The target is a DUF2750 domain-containing protein from Ferrimonas.

Target sequence: MINMNTVSDTVKRFVDATFEGRGFWGLTKGDEWVICDSAQFENADVLPLWSSESAAREHCVEEWEEYEVAMIPLEDFFEIWLNELNQDGVLIGCDWQLSLDGEEIDAMELAKLYQA

Starting antibody Fv, with heavy chain (HC) and light chain (LC) each numbered sequentially: VH: QVQLVQSGGEVKKPGASVKVSCKASGYNSDMHRMSWVRQAPGQGLEWMGWIFPFLDFTNYEQKFQGRVTMTTDTSTGTAYMELRSLTSDDTAVYYCARVVPQKDKYPGSYVLGVWGQGTTVTVSS VL: DIQLTQSPDSLAVSLGERATINCKSSQSLLDSISGKNALAWYQQKPGQPPKLLIYWASTRASGVPDRFSGSGSGTDFTLTISSLQAEDVAVYYCQQSSNSLFTFGGGTKVDIK

Co-folded model of the target and the binder:
Amino acid sequence: MINMNTVSDTVKRFVDATFEGRGFWGLTKGDEWVICDSAQFENADVLPLWSSESAAREHCVEEWEEYEVAMIPLEDFFEIWLNELNQDGVLIGCDWQLSLDGEEIDAMELAKLYQA
Amino acid sequence: QVQLVQSGGEVKKPGASVKVSCKASGYNSDMHRMSWVRQAPGQGLEWMGWIFPFLDFTNYEQKFQGRVTMTTDTSTGTAYMELRSLTSDDTAVYYCARVVPQKDKYPGSYVLGVWGQGTTVTVSS
Amino acid sequence: DIQLTQSPDSLAVSLGERATINCKSSQSLLDSISGKNALAWYQQKPGQPPKLLIYWASTRASGVPDRFSGSGSGTDFTLTISSLQAEDVAVYYCQQSSNSLFTFGGGTKVDIK
């Protein structure tokens, strides 16, 4: 297990649940994924992801009502998405509540948490 | 120069197990899935499953679930496929093949872009 | 479970003539997110591993001659060899990857008539 003492409980649960479920859930409309502004860093983008379909579906309301929930298998995320997200400086939002002010983590730092 | 070099052919008796190795070179094998595909004499290609070394994830075709184990040794870049409880129906050439994502930022497809030379496994009494 | 059905099982074509191979999927291979079909075509000659020809249903892999082309979308796909050469005698396979699994078609043997 990676040293989890420096990681919030929310991120720990997100990592464990996505590892068990073998995927992330996000919101998409065609090839357009929901991207938000970072609460922590100016000019940084966040890709919000959820550890369950139902958690993600709760967010298909208001401005995101037209979006659909889609799963990104973990292997696809780490083989393809990780490199592109890192190059673009996109952070990962982990199991955000409807307030949308939840945890953000660097994509490469998130990846380290999946290795024992 | 991406290369996959497999272990040599084997002859086994029914009920035994076989473990085929596949050494990867020329790329970071940790971050890429490795598939195993077999082909019985005169028959088509049969996908067996893949392993993703980074997460130590496996995904086995239903037919092989319970009889196959795929592993890696990341220190040597070597993948292994072990098939147990062999029967004569398991006589085949066994290939390892690198799963290659078709990159267009967020792709939806994969190909088997680099193949090993194949390992012939013969199961006979 | 996605099944791929190739037709015909075997095909004999005169040199320089067109060869047409079909692959039908039990489910759509069109990825709505990327807009691409998760279908590939492989060529296999005796004693050799398969060689990738086409990916995304219609994109030729590097080094593949222009006489090979792929078409189709959703559930119906076609590999065409516009002018058959002697070196094209092989077995051809379609393969899908749309559900984190890989499935091959049964293969189509192409011979010179």
């Amino acid at each position: 297990m990676i040293n989890m003492n420096t990681v919030s409980d929310t991120v720990k649960r997100f990592v464990d649940a996505t590892f068990e479920g073998r995927g992330f859930w996000g919101l998409t409309k065609g090839d357009e994924w929901v991207i938000c502004d970072s609460a922590q860093f100016e000019n940084a983008d966040v890709l919000p992801l959820w550890s369950s379909e139902s958690a993600a579906r709760e967010h298909c309301v208001e401005e995101w009502e037209e979006y659909e929930v889609a799963m990104i298998p973990l292997e696809d995320f780490f083989e393809i998405w990780l490199n592109e997200l890192n190059q673009d400086g996109v952070l990962i939002g982990c199991d955000w509540q409807l307030s949308l002010d939840g945890e953000e983590i660097d994509a490469m730092e998130l990846a380290k948490l999946y290795q024992a | 120069q991406v290369q996959l070099v497999q272990s040599g052919g084997e002859v086994k008796k029914p009920g035994a197990s076989v473990k085929v190795s596949c050494k990867a070179s020329g790329y970071n094998s940790d971050m890429h899935r490795m598939s195993w595909v077999r082909q019985a004499p005169g028959q088509g290609l049969e996908w067996m499953g893949w392993i993703f070394p980074f997460l130590d994830f496996t995904n086995y075709e239903q037919k092989f679930q319970g009889r196959v184990t795929m592993t890696t040794d990341t220190s040597t870049g070597t993948a292994y496929m072990e098939l147990r409880s062999l029967t004569s129906d398991d006589t085949a050439v066994y290939y390892c093949a690198r799963v290659v994502p078709q990159k267009d930022k967020y792709p939806g497809s994969y190909v088997l872009g680099v193949w090993g030379q194949g390992t012939t496994v013969t199961v006979s009494s | 479970d996605i099944q791929l059905t190739q037709s015909p099982d075997s095909l004999a074509v005169s040199l320089g003539e067109r060869a047409t191979i079909n692959c039908k999927s039990s489910q759509s291979l069109l990825d709505s997110i990327s807009g691409k079909n998760a279908l590939a075509w492989y060529q296999q000659k005796p004693g050799q591993p398969p060689k990738l020809l086409i990916y995304w249903a219609s994109t030729r892999a590097s080094g593949v001659p222009d006489r090979f082309s792929g078409s189709g979308s959703g559930t119906d796909f076609t590999l065409t060899i516009s002018s058959l050469q002697a070196e094209d005698v092989a077995v051809y396979y379609c393969q899908q990857s749309s559900n984190s699994l890989f499935t091959f078609g049964g293969g189509t043997k192409v011979d010179i008539k």

All structures and outcomes here are computed predictions, and none has been tested by experiment.

## Step 1: HC R33→H + HC K105→L

Both of these basic residues face acidic ones. HC R33, in CDR-H1, lies against target E75 and E79 and forms salt bridges with D76 and E79, while HC K105, in CDR-H3, pairs with target D88.

The replacements are predicted to weaken binding, so the starting design remains the current lead. HC H33 still hydrogen-bonds to target E79 and HC L105 settles against target W81, but their predecessors' salt bridges are gone. A short, mostly neutral histidine and a leucine probably cannot match positive charges on so acidic a surface.

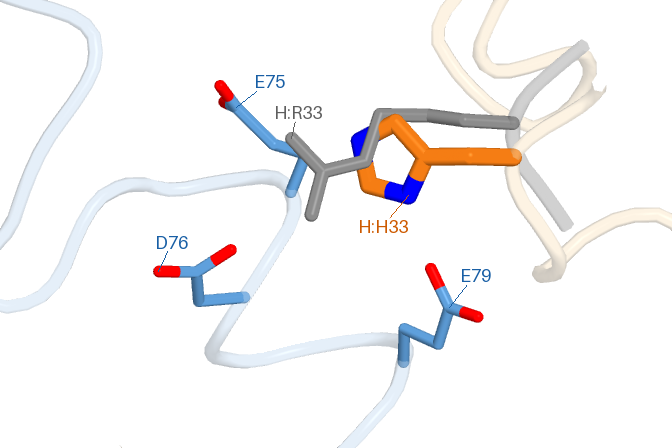
HC R33→H beside target E75, D76 and E79, with the old side chain in gray, the new one in orange and target residues in blue. In every panel, a dashed line is a polar contact in that particular model; some don't hold up in repeat predictions, and the text doesn't count them.

## Step 2: HC F57→V + LC I33→T

HC F57, in CDR-H2, rests against target F19, R22 and L74. LC I33, in CDR-L1, contacts target W33.

Predicted affinity is lower. HC V57 reaches only target F19, and LC T33 lies against target D31 instead of W33. The backbone hydrogen bond from HC T58 to target R22 also disappears. Both replacements shrink a hydrophobic side chain, so reduced nonpolar burial is a likely cause.

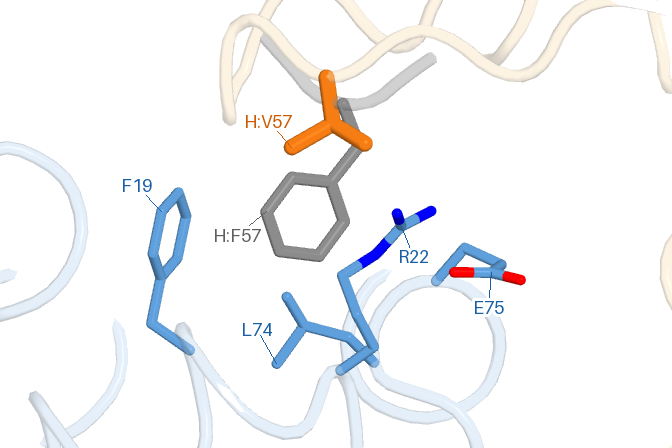
HC F57→V with target F19, R22, L74 and E75.

## Step 3: HC R33→Y + HC F57→L + HC T58→I

HC R33 engages the target's acidic E75, D76 and E79, HC F57 covers target F19, R22 and L74, and HC T58 hydrogen-bonds through its backbone to target R22.

This variant is expected to be a much weaker binder. It cannot be placed reliably on the target, so there are no new contacts to interpret. Removing a charge and an aromatic ring together may undermine two anchors at once.

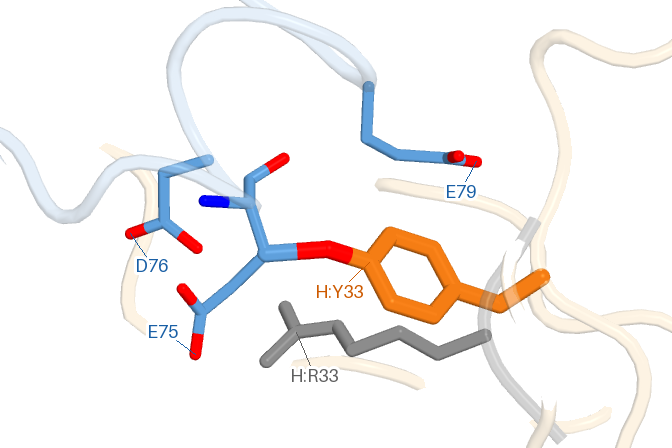
HC R33→Y with target E75, D76 and E79.

## Step 4: HC F54→Y + HC V99→L + LC S100→R

HC F54, in CDR-H2, touches target F78, A111 and Q115. HC V99, in CDR-H3, has no persistent target contact, and LC S100, in CDR-L3, hydrogen-bonds to target E75.

Together these are predicted to strengthen binding, and the variant becomes the current lead. HC Y54 keeps its ring against target F78 and adds hydrogen bonds to the backbone of target A111 and, through its own backbone, to Q115. LC R100 forms a salt bridge with target E75, lies against P73 and hydrogen-bonds to the backbone of R22. HC L99 makes no lasting contact. Nearby, HC Y110 gains a hydrogen bond to target E79, while HC R33 loses its bridge to target D76. The added hydroxyl and positive charge both plausibly help, but their shares cannot be separated.

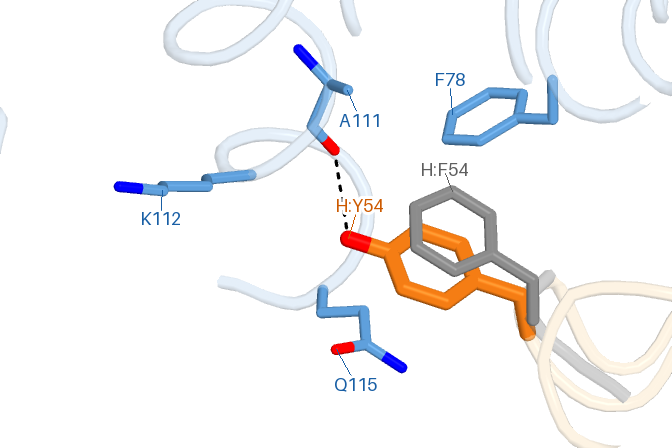
HC F54→Y with target F78, A111, K112 and Q115.

## Step 5: HC F57→L + HC P101→S + LC I33→Q

In the current lead, HC F57 still spans target F19, R22 and L74, and HC P101 in CDR-H3 sits against target I80. LC I33 only grazes target T28, G30, D31, W33 and A70.

The combination is predicted to destabilize the complex severely. HC L57 retains only target R22, while HC S101 and LC Q33 have the same neighbors as before. The contacts hardly account for so large a drop. Besides the missing ring, replacing proline may loosen CDR-H3.

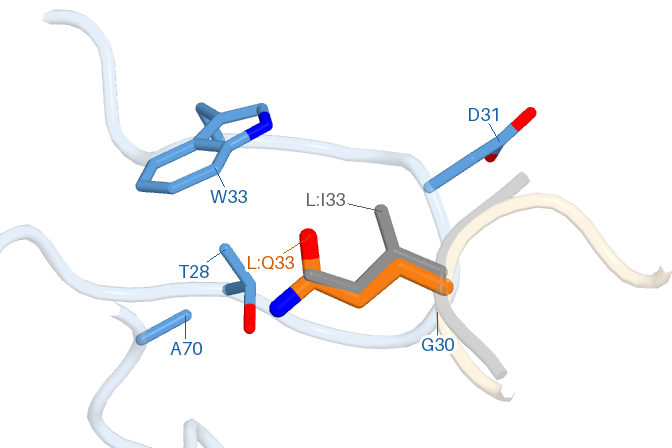
LC I33→Q with target T28, G30, D31, W33 and A70.

## Step 6: HC M31→F + HC Y54→F

HC M31, in CDR-H1, leans on target F78. HC Y54 touches the same ring and hydrogen-bonds to target A111 and Q115.

This pair is predicted to be harmful. HC F31 merely brushes target F78 and E79, suggesting that a rigid ring fits less well than flexible methionine. HC F54 recovers its original contacts without the hydrogen bonds. That is consistent with a useful tyrosine hydroxyl, though the other replacement could also be responsible.

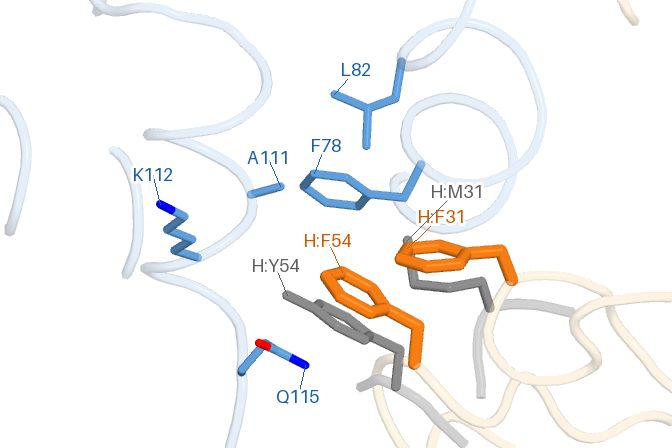
HC Y54→F and HC M31→F with target F78, L82, A111, K112 and Q115.

## Step 7: HC Y54→G + HC F57→L

These CDR-H2 aromatics cover adjoining patches of the target: HC Y54 meets F78, A111 and Q115, and HC F57 meets F19, R22 and L74.

Binding is predicted to weaken. HC G54 only skims target Y114 and Q115, HC L57 no longer reaches target L74, and HC L55 between them loses target F19. The loop probably covers the hydrophobic surface less completely. The loss is milder than in step 5, so HC L57 alone is unlikely to explain that earlier result.

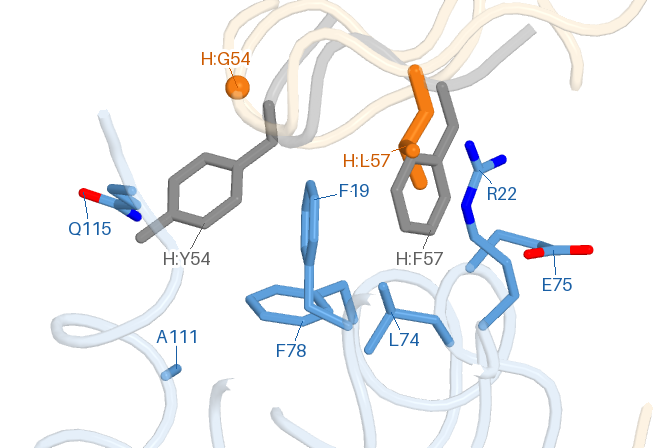
HC F57→L and HC Y54→G with target F19, R22, L74, E75, F78, A111 and Q115.

## Step 8: HC Y54→W + HC F57→Y

Here the same two rings are enlarged, HC Y54 beside target F78, A111 and Q115, and HC F57 beside target F19, R22 and L74.

The result is expected to be a weaker binder than the current lead. HC W54 keeps a hydrogen bond to the backbone of target A111 and also reaches K112, but loses the bond to Q115. HC Y57 contacts only target R22, and HC W50 comes away from target E75. A hydroxyl may be unwelcome in the nonpolar patch under HC position 57, or the added bulk may displace the loop.

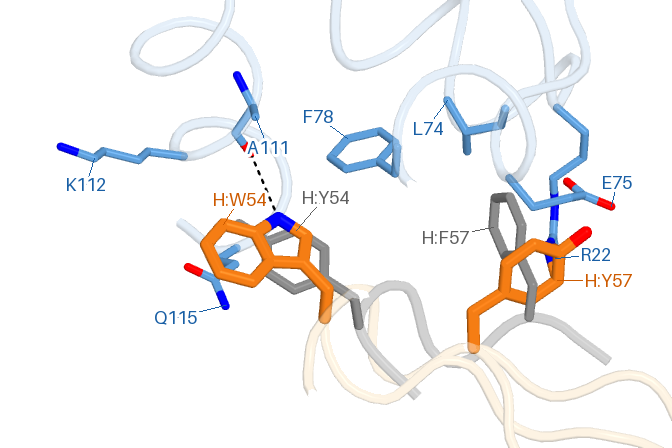
HC Y54→W and HC F57→Y with target R22, L74, E75, F78, A111, K112 and Q115.

## Step 9: HC Y106→M + LC I33→Y

HC Y106, in CDR-H3, lies across target I80, W81 and E84 and hydrogen-bonds to E84. LC I33 has only glancing contacts around target G30 and W33.

The variant has lower predicted affinity. HC M106 keeps only target W81, while LC Y33 comes to rest on target T28 and G30. Methionine has neither tyrosine's broad face nor its hydroxyl, and the new LC contacts apparently do not compensate.

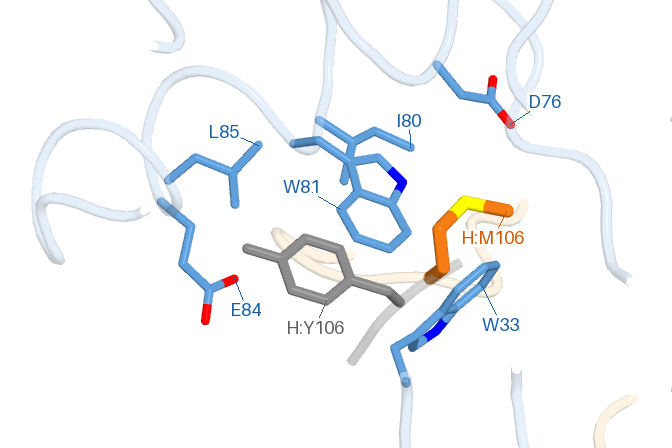
HC Y106→M with target W33, D76, I80, W81, E84 and L85.

## Step 10: HC L55→W + HC Y106→M

HC L55, in CDR-H2, nestles among target F19, L74, F78 and Y114. HC Y106 contacts target I80, W81 and E84.

These replacements are predicted to weaken binding sharply. HC W55 keeps the same neighbors, but the antibody shifts: HC F52 and Y54 both lose target F78, and HC M106 ends up against target W33. Tryptophan may be too large for this pocket, levering its neighbors off the surface.

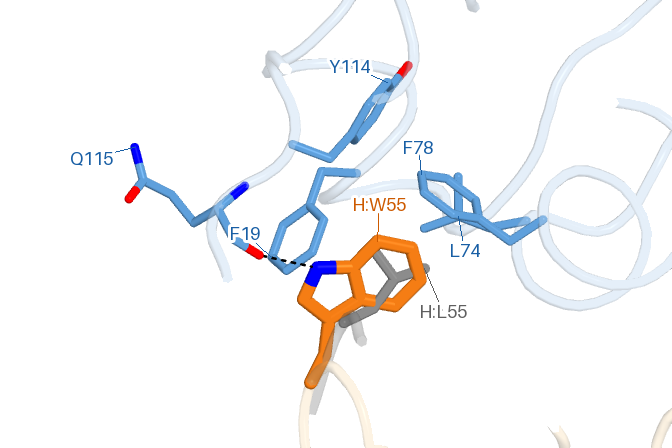
HC L55→W with target F19, L74, F78, Y114 and Q115.

## Step 11: HC R33→G + HC P101→W + HC G108→A

In the current lead, HC R33 forms salt bridges with target E75 and E79. In CDR-H3, HC P101 rests on target I80, and HC G108 just reaches the same residue.

The set is predicted to be very harmful, and the antibody docks differently. HC G33 keeps only a backbone hydrogen bond to target E79, HC W101 lands on target P73, and HC A108 has no consistent partner. Losing the charge while crowding the loop near target I80 probably makes the earlier arrangement untenable.

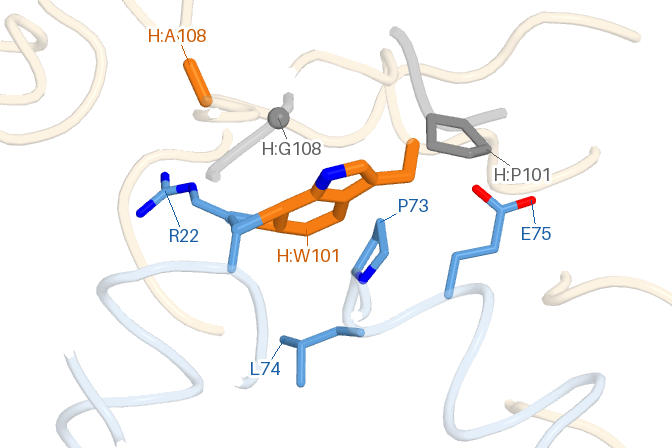
HC P101→W and HC G108→A with target R22, P73, L74 and E75, the old binder laid onto the new pose.

## Step 12: HC Y54→R + HC F57→S + HC Y110→R

HC Y54 and F57 cover the target surface around F78 and F19. HC Y110, in CDR-H3, hydrogen-bonds to target D76 and E79 and touches I80.

Predicted affinity is far lower, and no dependable binding arrangement emerges. Arginine might seem suited to the acids near HC position 110, but any benefit is probably swamped by removing three aromatic rings at once.

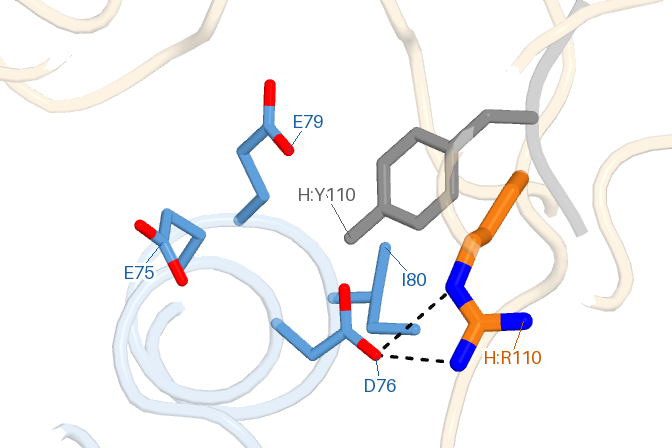
HC Y110→R with target E75, D76, E79 and I80.

## Step 13: HC Q102→G + HC P107→V

Both residues lie in CDR-H3. Neither holds a persistent target contact in the current lead, although HC P107 touched target I80 in the starting design.

The pair is predicted to stabilize the complex and is carried forward into a new current lead. HC G102 still has no steady partner, and HC V107 only grazes target I80. Elsewhere, HC L99 now contacts target E79, HC M31 reaches target L82, and HC R33 trades its salt bridge with target E75 for one with D76. HC F52 loses target E79, and HC T58 loses its bond to target R22. Direct contacts do not explain the gain; adding glycine and removing proline may let the loop settle more comfortably.

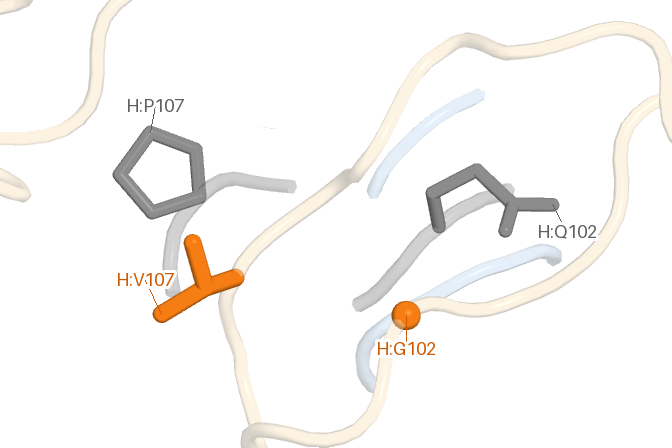
HC P107→V and HC Q102→G, with no target residue close enough to be drawn.

## Step 14: HC M31→V + HC L55→W

HC M31 now touches target F78 and L82, and HC L55 sits among target F19, L74 and F78.

A large loss of affinity is predicted. HC V31 makes only a faint contact with target E79. HC W55 adds target Y114, including a hydrogen bond to its backbone, but HC Y54 loses its hydrogen bonds to target A111 and Q115. As in step 10, tryptophan seems to fit at its neighbors' expense, and the shorter valine may add to the cost.

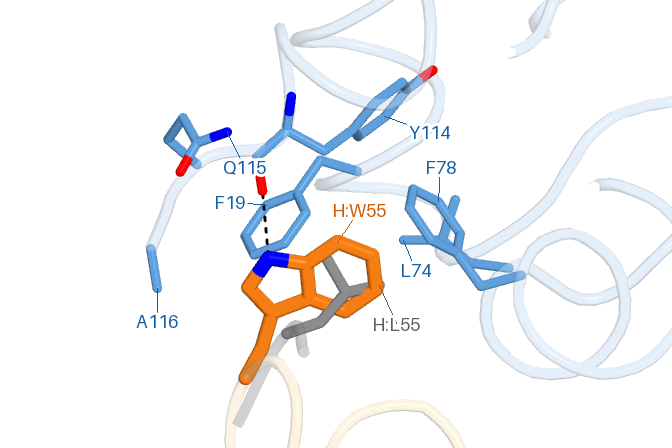
HC L55→W with target F19, L74, F78, Y114, Q115 and A116.

## Step 15: HC F52→I + HC L55→N + HC F57→L

All three belong to CDR-H2. HC F52 lies against target E75 and F78, while HC L55 and F57 share target F19 and L74.

The variant is expected to be a far weaker binder and has no reliable placement on the target. Removing two rings and putting a polar amide in the nonpolar pocket likely dismantles the interface's hydrophobic core.

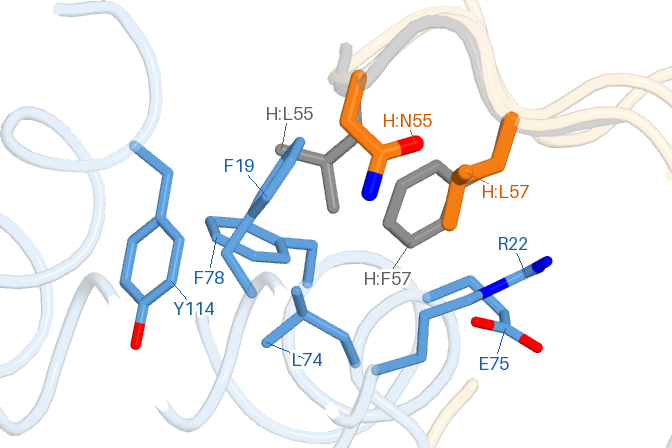
HC F57→L and HC L55→N with target F19, R22, L74, E75, F78 and Y114, the variant laid onto the earlier design's pose.

## What the predictions favor

The best design is the one from step 13, carrying HC F54→Y + HC V99→L + HC Q102→G + HC P107→V + LC S100→R. Its interface is modelled with confidence, and it is predicted to bind much more strongly than the starting design.

Final sequence: VH: QVQLVQSGGEVKKPGASVKVSCKASGYNSDMHRMSWVRQAPGQGLEWMGWIFPYLDFTNYEQKFQGRVTMTTDTSTGTAYMELRSLTSDDTAVYYCARLVPGKDKYVGSYVLGVWGQGTTVTVSS VL: DIQLTQSPDSLAVSLGERATINCKSSQSLLDSISGKNALAWYQQKPGQPPKLLIYWASTRASGVPDRFSGSGSGTDFTLTISSLQAEDVAVYYCQQSSNRLFTFGGGTKVDIK

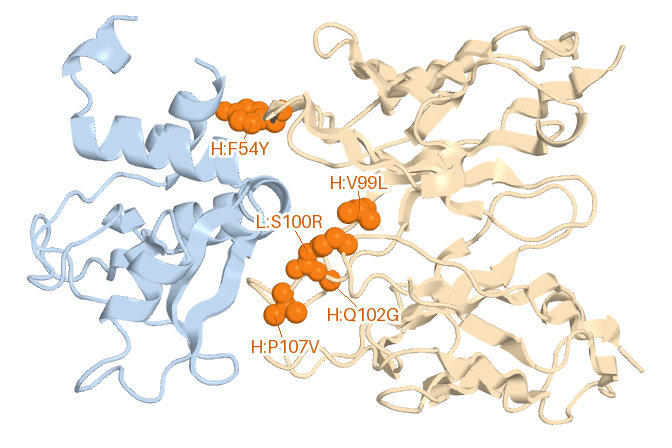
The whole final complex, with the target in pale blue, the binder in pale orange and the side chains that differ from the start as orange spheres.

No replacement was tested alone, so preferences at single positions are inferences. The predictions favor close hydrophobic coverage of target F19, L74 and F78, supplied by aromatic HC F52 and F57, medium-sized HC L55 and flexible HC M31, which also reaches target L82. At the edge of this patch, HC Y54 combines a ring with hydrogen bonds to target A111 and Q115.

The target's acids call for positive charges and hydrogen-bond donors: HC R33 at D76 and E79, HC Y110 at D76, and HC K105 at D88. Tyrosine suits HC position 106, where it lies across target W81, E84 and L85 and hydrogen-bonds to D88. LC R100 is part of a favorable set, though in the final model it keeps only its contact with target P73. CDR-H3 appears to have room for adjustment at HC positions 102 and 107.

The predictions argue against removing the charge at HC R33, replacing HC F57 or P101, stripping the ring from HC Y106, or putting a bulky or polar residue at HC position 55. An extra contact seems to be worth little if it pushes the neighboring side chains off the target.